Engineer: A phenylalanine sits near two tyrosines on the helical face of our target, a rubrerythrin diiron-binding domain-containing protein from Eubacteriales.

The target is: MELTNKERILLEDQLKSEYICINKYKAYSAQSVDPEIKYLFDLVAKQEEQHANTIKLLLQQGGFSPPKQQ

The starting 80-residue minibinder is: MLTERDKRILISIPDIMLGEGLSDEYRPEFDELINNPNITLEGVEPGFMEIAKKNGVSPEEASEIEKVFRAFIARREAAQ

Structure prediction before any mutation:
């Protein structure tokens, strides 16, 4: 699969946004006392990690190095 | 059908994610939504989105909370 430069920029921006969300959900989980609420935050963080991994794979297949998670 | 546990979880999620920044008008409106006898699990998310917009919650913040509500609803429906 070939990526245009515009597609690359959009995927990189989306990946950075996913990393921000993942970190926020993990922080909310760490602050939560109720185990069911912690589980929900962890579950959503995991879903975002899977989406981020898909974006990373698309960038790698297009010949680009994915931005690193901070 | 919302249980007392469901209501507690649904109230807690925006409180955790938005913290002390919630307007005084938000909480009574959301309480009214959650305690409506006709409310369904599927009705909570769109009801929250309307209240969030009215009360100055940014679209980004509302979307983040919506994802958690969707996860809760999907989990509850799968358990039935």
């Amino acid at each position: 699969m070939e990526l245009t430069n515009k597609e690359r920029i959009l995927l990189e921006d989306q990946l950075k946004s996913e990393y921000i969300c993942i970190n926020k959900y993990k922080a909310y989980s760490a602050q939560s006392v109720d185990p069911e609420i912690k589980y929900l935050f962890d579950l959503v963080a995991k879903q975002e990690e899977q989406h981020a991994n898909t974006i990373k794979l698309l960038l790698q297949q297009g010949g680009f190095s994915p931005p690193k998670q901070q | 059908m919302l249980t007392e546990r469901d209501k507690r979880i649904l109230i807690s999620i925006p409180d955790i994610m938005l913290g002390e920044g919630l307007s005084d008008e938000y909480r009574p409106e959301f309480d009214e939504l959650i305690n409506n006898p006709n409310i369904t699990l599927e009705g909570v998310e769109p009801g929250f989105m309307e209240i969030a917009k009215k009360n100055g919650v940014s679209p980004e913040e509302a979307s983040e909370i919506e994802k958690v509500f969707r996860a809760f609803i999907a989990r509850r429906e799968a358990a039935q």

Analyst: The binder meets that face with its first and fourth helices. Every structure here, and every mutation's effect, is inferred from computed models rather than measured.

Engineer: Binder Met17, in the first helix, rests against target Tyr28 and Phe41. Does Met17 to Val weaken binding?

Analyst: No, predicted binding is about unchanged. Valine reaches both rings, so a shorter hydrophobic side chain seems sufficient. The parent sequence, our best so far, stays.

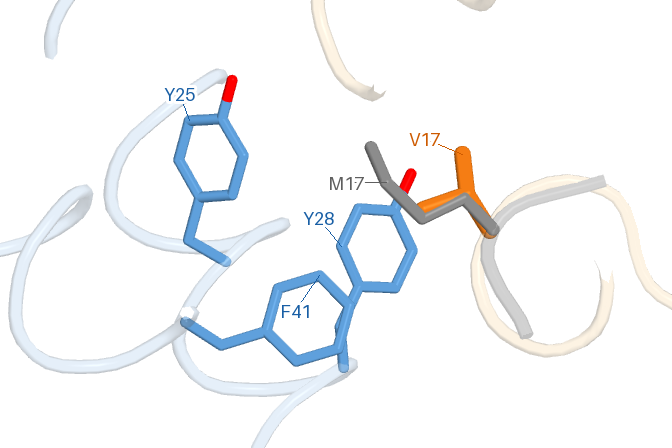
Met17 to Val by target Tyr25, Tyr28 and Phe41, with the old side chain gray, the new orange and the target blue. In every panel, a dashed line is a polar contact in that particular model; a bond that most other predictions lack is treated as absent in the text.

Engineer: Binder Glu64, in the fourth helix, has a salt bridge to target Lys24 and a backbone hydrogen bond to Tyr25. Does the Glu64 to Gly variant bind less well?

Analyst: No, about as well in the model. The hydrogen bond survives and the bridge goes, suggesting that the charge pair adds little. Glycine isn't kept.

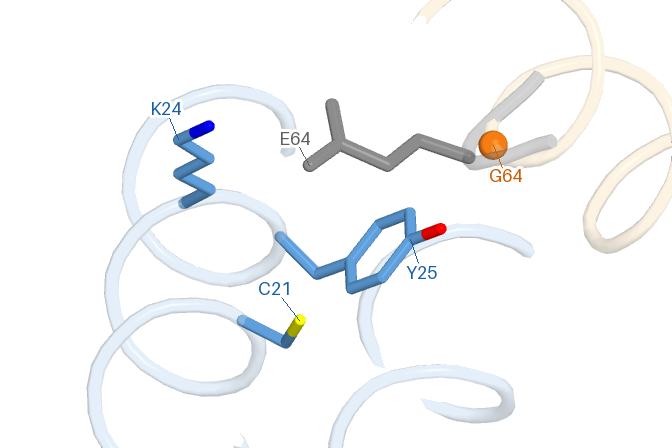
Glu64 to Gly by target Cys21, Lys24 and Tyr25.

Engineer: Is binding gained or reduced with Glu64 to Ala?

Analyst: Neither, by prediction, so the parent stays. Again only the bond to target Tyr25 remains, as it needs no particular side chain.

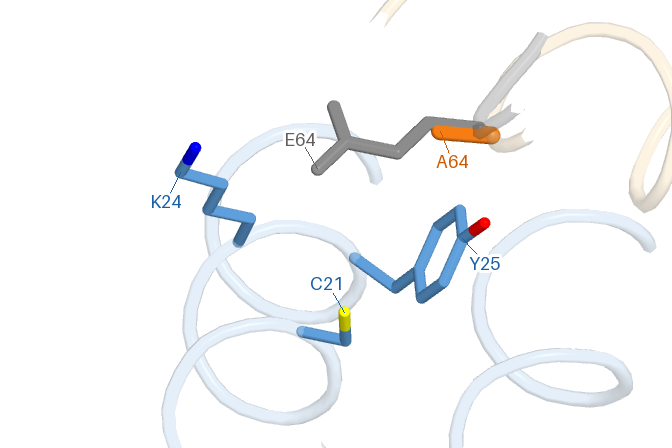
Glu64 to Ala by target Cys21, Lys24 and Tyr25.

Engineer: Binder Arg5 pairs with target Asp34 and Glu36, and binder Phe72 touches target Leu40. Tell me whether combining Arg5 to Asn, Met17 to Glu, Glu64 to Arg and Phe72 to Tyr affects binding.

Analyst: It seems to: predicted binding falls sharply, with no reliable placement, and the variant is dropped. Lost salt bridges or a charge against the aromatic rings could contribute, but no mutation can be singled out.

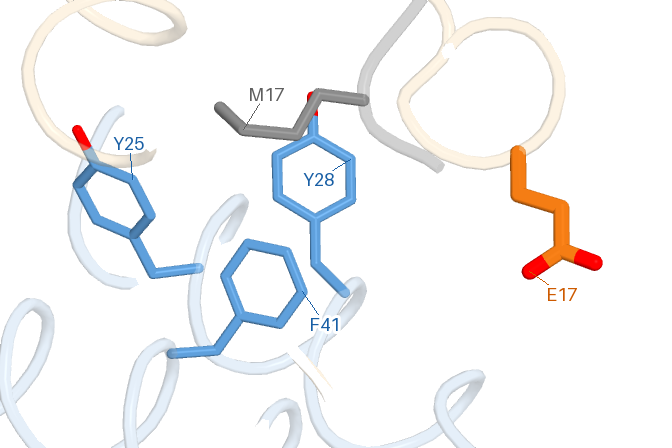
Met17 to Glu, laid onto the parent's pose, by target Tyr25, Tyr28 and Phe41.

Engineer: Binder Ile9 lies against target Glu36 and Ile37. Does Ile9 to Arg enhance binding?

Analyst: No, it greatly reduces predicted binding and leaves the pose uncertain. Despite the nearby acid, this spot probably needs compact hydrophobic packing. Isoleucine stays.

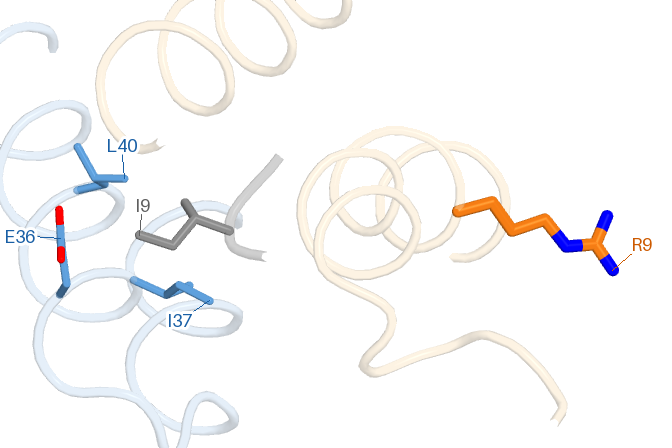
Ile9 to Arg, laid onto the parent's pose, by target Glu36, Ile37 and Leu40.

Engineer: Back at the binder glutamate paired with target Lys24, rate Glu64 to Tyr as positive, negative or null for affinity.

Analyst: Null, the model suggests. The ring lies against target Cys21 and Lys24 and the backbone bond holds, but swapping the bridge for this packing looks like an even trade. It isn't adopted.

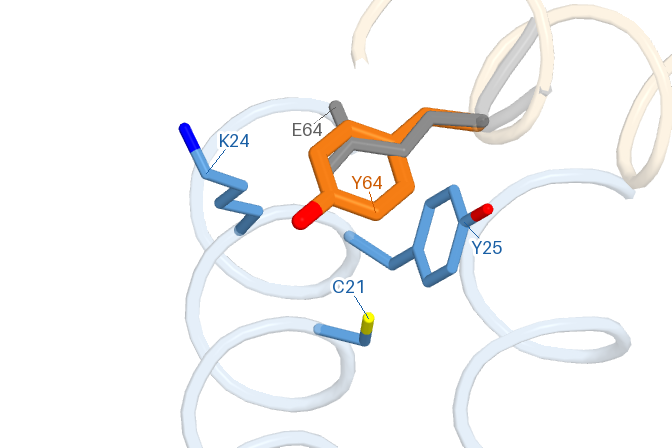
Glu64 to Tyr by target Cys21, Lys24 and Tyr25.

Engineer: Binder Ile16 touches target Tyr28 and Phe41, and binder Lys67 pairs with target Glu48. Binder Ala71 grazes target Leu40, Leu43 and Val44, while binder Arg75 packs against and hydrogen-bonds to target Tyr39. Do Ile16 to Phe, Lys67 to Arg, Ala71 to Val and Arg75 to Gln together weaken binding?

Analyst: Yes, it's predicted to be weaker, so none is kept. Phe16 leaves target Tyr28 for Gln31, Ser32 and Ile37, Arg67 adds a hydrogen bond to target Tyr25, and Val71 packs more fully. However, Gln75 loses the bond to target Tyr39, and binder Glu64 loses its backbone bond. Added bulk may shift the fit, though the cause isn't isolated.

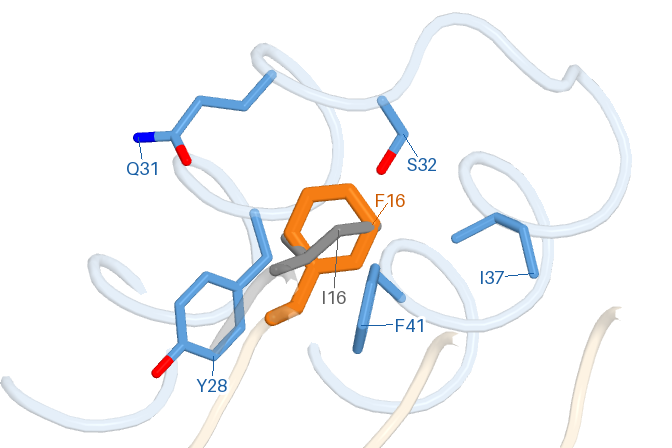
Ile16 to Phe by target Tyr28, Gln31, Ser32, Ile37 and Phe41.

Engineer: Binder Asp15, in the first helix, has no stable target contact. Does the Asp15 to Lys variant bind less well?

Analyst: No, just as well by prediction. Lysine finds no partner either, which probably explains why reversing the charge matters so little. The parent stands.

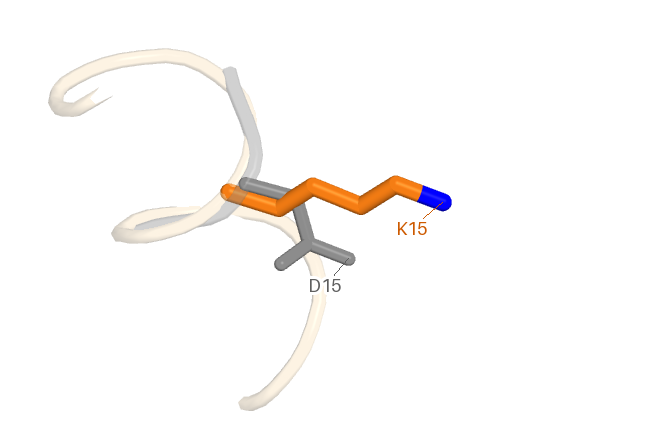
Asp15 to Lys, with no target residue near enough to draw.

Engineer: Binder Ile16 sits on target Tyr28 and Phe41. Is binding gained or reduced with Ile16 to Met?

Analyst: Neither; computed binding holds level. Methionine keeps target Phe41 and exchanges Tyr28 for Gln31 and Ser32, apparently a fair swap. Isoleucine remains.

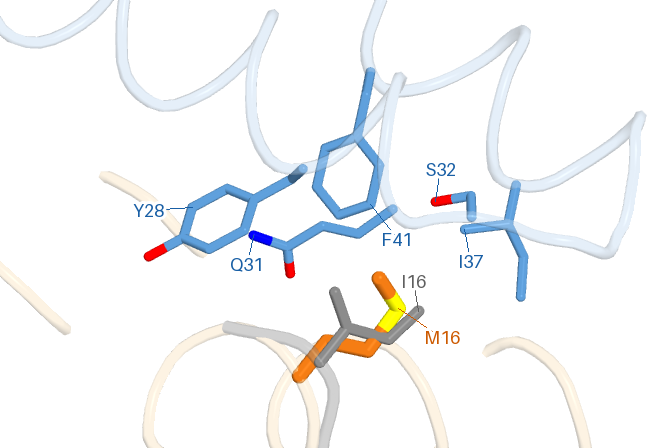
Ile16 to Met by target Tyr28, Gln31, Ser32, Ile37 and Phe41.

Engineer: Its neighbor touches the same two rings. Tell me whether Met17 to Leu affects binding.

Analyst: It seems to: modelled binding weakens, so methionine stays. Leucine touches both rings too, so contacts don't explain it. Since valine is tolerated, leucine's branching farther from the backbone may fit awkwardly.

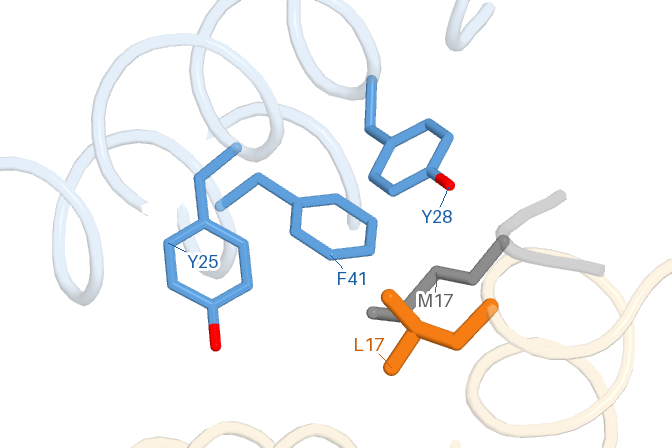
Met17 to Leu by target Tyr25, Tyr28 and Phe41.

Engineer: The parent still has its salt bridge to target Lys24. Does Glu64 to Met enhance binding?

Analyst: Yes, it enhances predicted binding and becomes the parent sequence. Met64 keeps the backbone bond and packs against target Cys21, Lys24 and Tyr25, while binder Met17 now reaches Tyr25 too. A flexible hydrophobic chain probably fills this patch better than tyrosine's rigid ring, while glycine and alanine leave it empty.

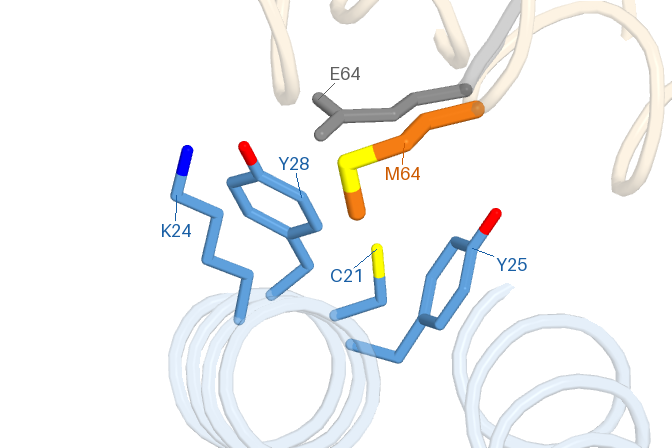
Glu64 to Met by target Cys21, Lys24, Tyr25 and Tyr28.

Engineer: Binder Phe69, in the fourth helix, makes no lasting target contact. How would you rate Phe69 to Leu for affinity?

Analyst: Null is the prediction, and it isn't kept. Leucine also stays clear of the target. Binder Met17 loses target Tyr25, and binder Arg75 a salt bridge to target Glu36, at no apparent cost.

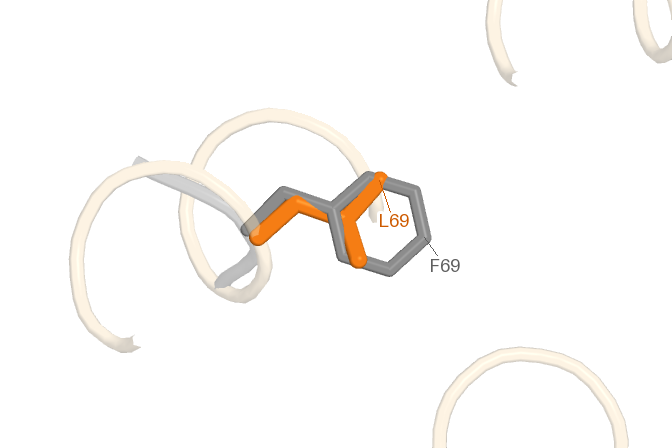
Phe69 to Leu, with no target residue near enough to draw.

Engineer: Binder Gly21 is in a loop, without consistent target contact. Does Gly21 to Glu make a weaker binder?

Analyst: No, a stronger one by prediction, and it joins the parent sequence. The contacts offer no explanation: glutamate finds no steady partner, and binder Met17 loses target Tyr25. Replacing glycine might stiffen the loop.

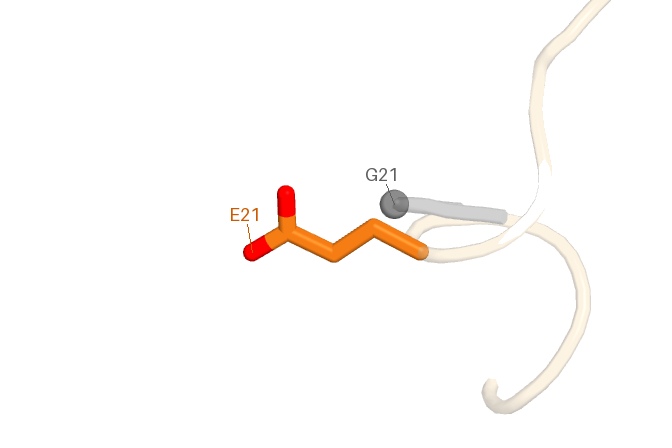
Gly21 to Glu, with no target residue near enough to draw.

Engineer: Binder Arg5 bridges to target Asp34 and Glu36. Does the Arg5 to Thr variant bind less well?

Analyst: Yes, less well in the model, so arginine stays. Short, neutral threonine holds neither acid, and binder Arg76 also loses target Glu36. Binder Arg8 picks up target Asp34, but apparently can't compensate.

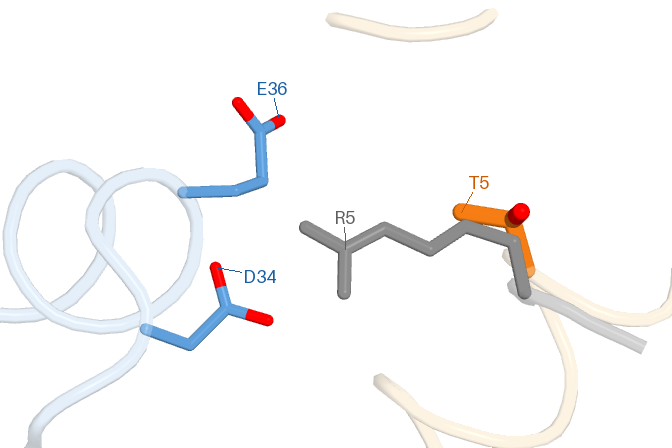
Arg5 to Thr by target Asp34 and Glu36.

Engineer: Binder Lys67 pairs with target Glu48, and binder Phe72 touches target Leu40. The binder's loop residue Ile39 and helical Glu77 have no regular target contact. Is binding gained or reduced with Ile39 to Val, Lys67 to Arg, Phe72 to Leu and Glu77 to Leu?

Analyst: Gained, by prediction, and all four carry forward. Arg67 keeps the bridge and adds packing against target Val44 and Glu48. Leu72 retains target Leu40, while Val39 and Leu77 stay off the interface. Binder Ile13 now meets target Phe41. The helices may seat more closely, but credit belongs to the set.

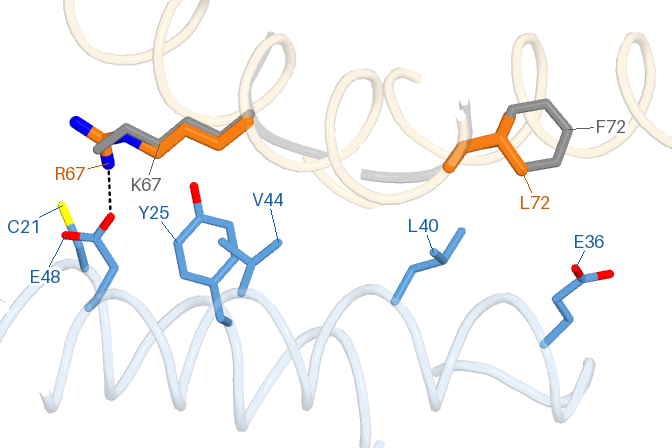
Lys67 to Arg and Phe72 to Leu by target Cys21, Tyr25, Glu36, Leu40, Val44 and Glu48.

Engineer: Given that contact with target Phe41, tell me whether Ile13 to Pro affects binding.

Analyst: It seems to: predicted binding drops steeply, with no dependable pose. Proline lacks a backbone hydrogen-bond donor and probably distorts the first helix. Isoleucine stays.

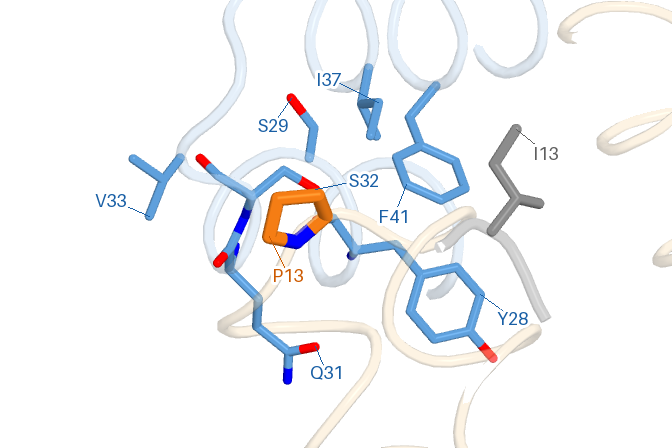
Ile13 to Pro, laid onto the parent's pose, by target residues including Tyr28, Ile37 and Phe41.

Engineer: Which design is best overall?

Analyst: The one combining Gly21 to Glu, Ile39 to Val, Glu64 to Met, Lys67 to Arg, Phe72 to Leu and Glu77 to Leu. It's predicted to bind far better than the start, with a confidently modelled interface.

Its sequence is: MLTERDKRILISIPDIMLGEELSDEYRPEFDELINNPNVTLEGVEPGFMEIAKKNGVSPEEASMIERVFRALIARRLAAQ

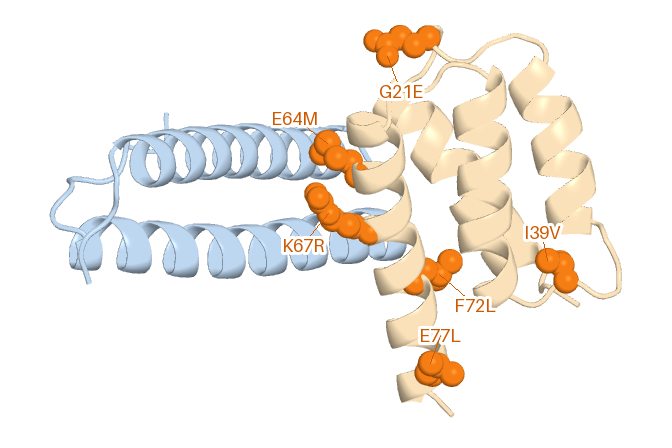
The final complex, target pale blue and binder pale orange, with changed side chains as orange spheres.

Engineer: So what does this target want?

Analyst: The predictions favor a hydrophobic center, with binder Ile13, Ile16, Met17 and Val68 around target Phe41 and its neighboring tyrosines. Binder Ile9 covers target Ile37, Leu72 covers target Leu40, and flexible Met64 suits target Cys21, Lys24 and Tyr25.

At the edges they favor long, positive side chains, especially binder Arg5 at target Asp34 and Glu36. Binder Arg75 and Arg76 also pair with Glu36, and Arg67 with target Glu48. Away from the interface, they prefer glutamate to glycine at binder position 21. They argue against arginine at binder position 9, proline at 13, leucine at 17 and trading Arg5 for a short, neutral residue.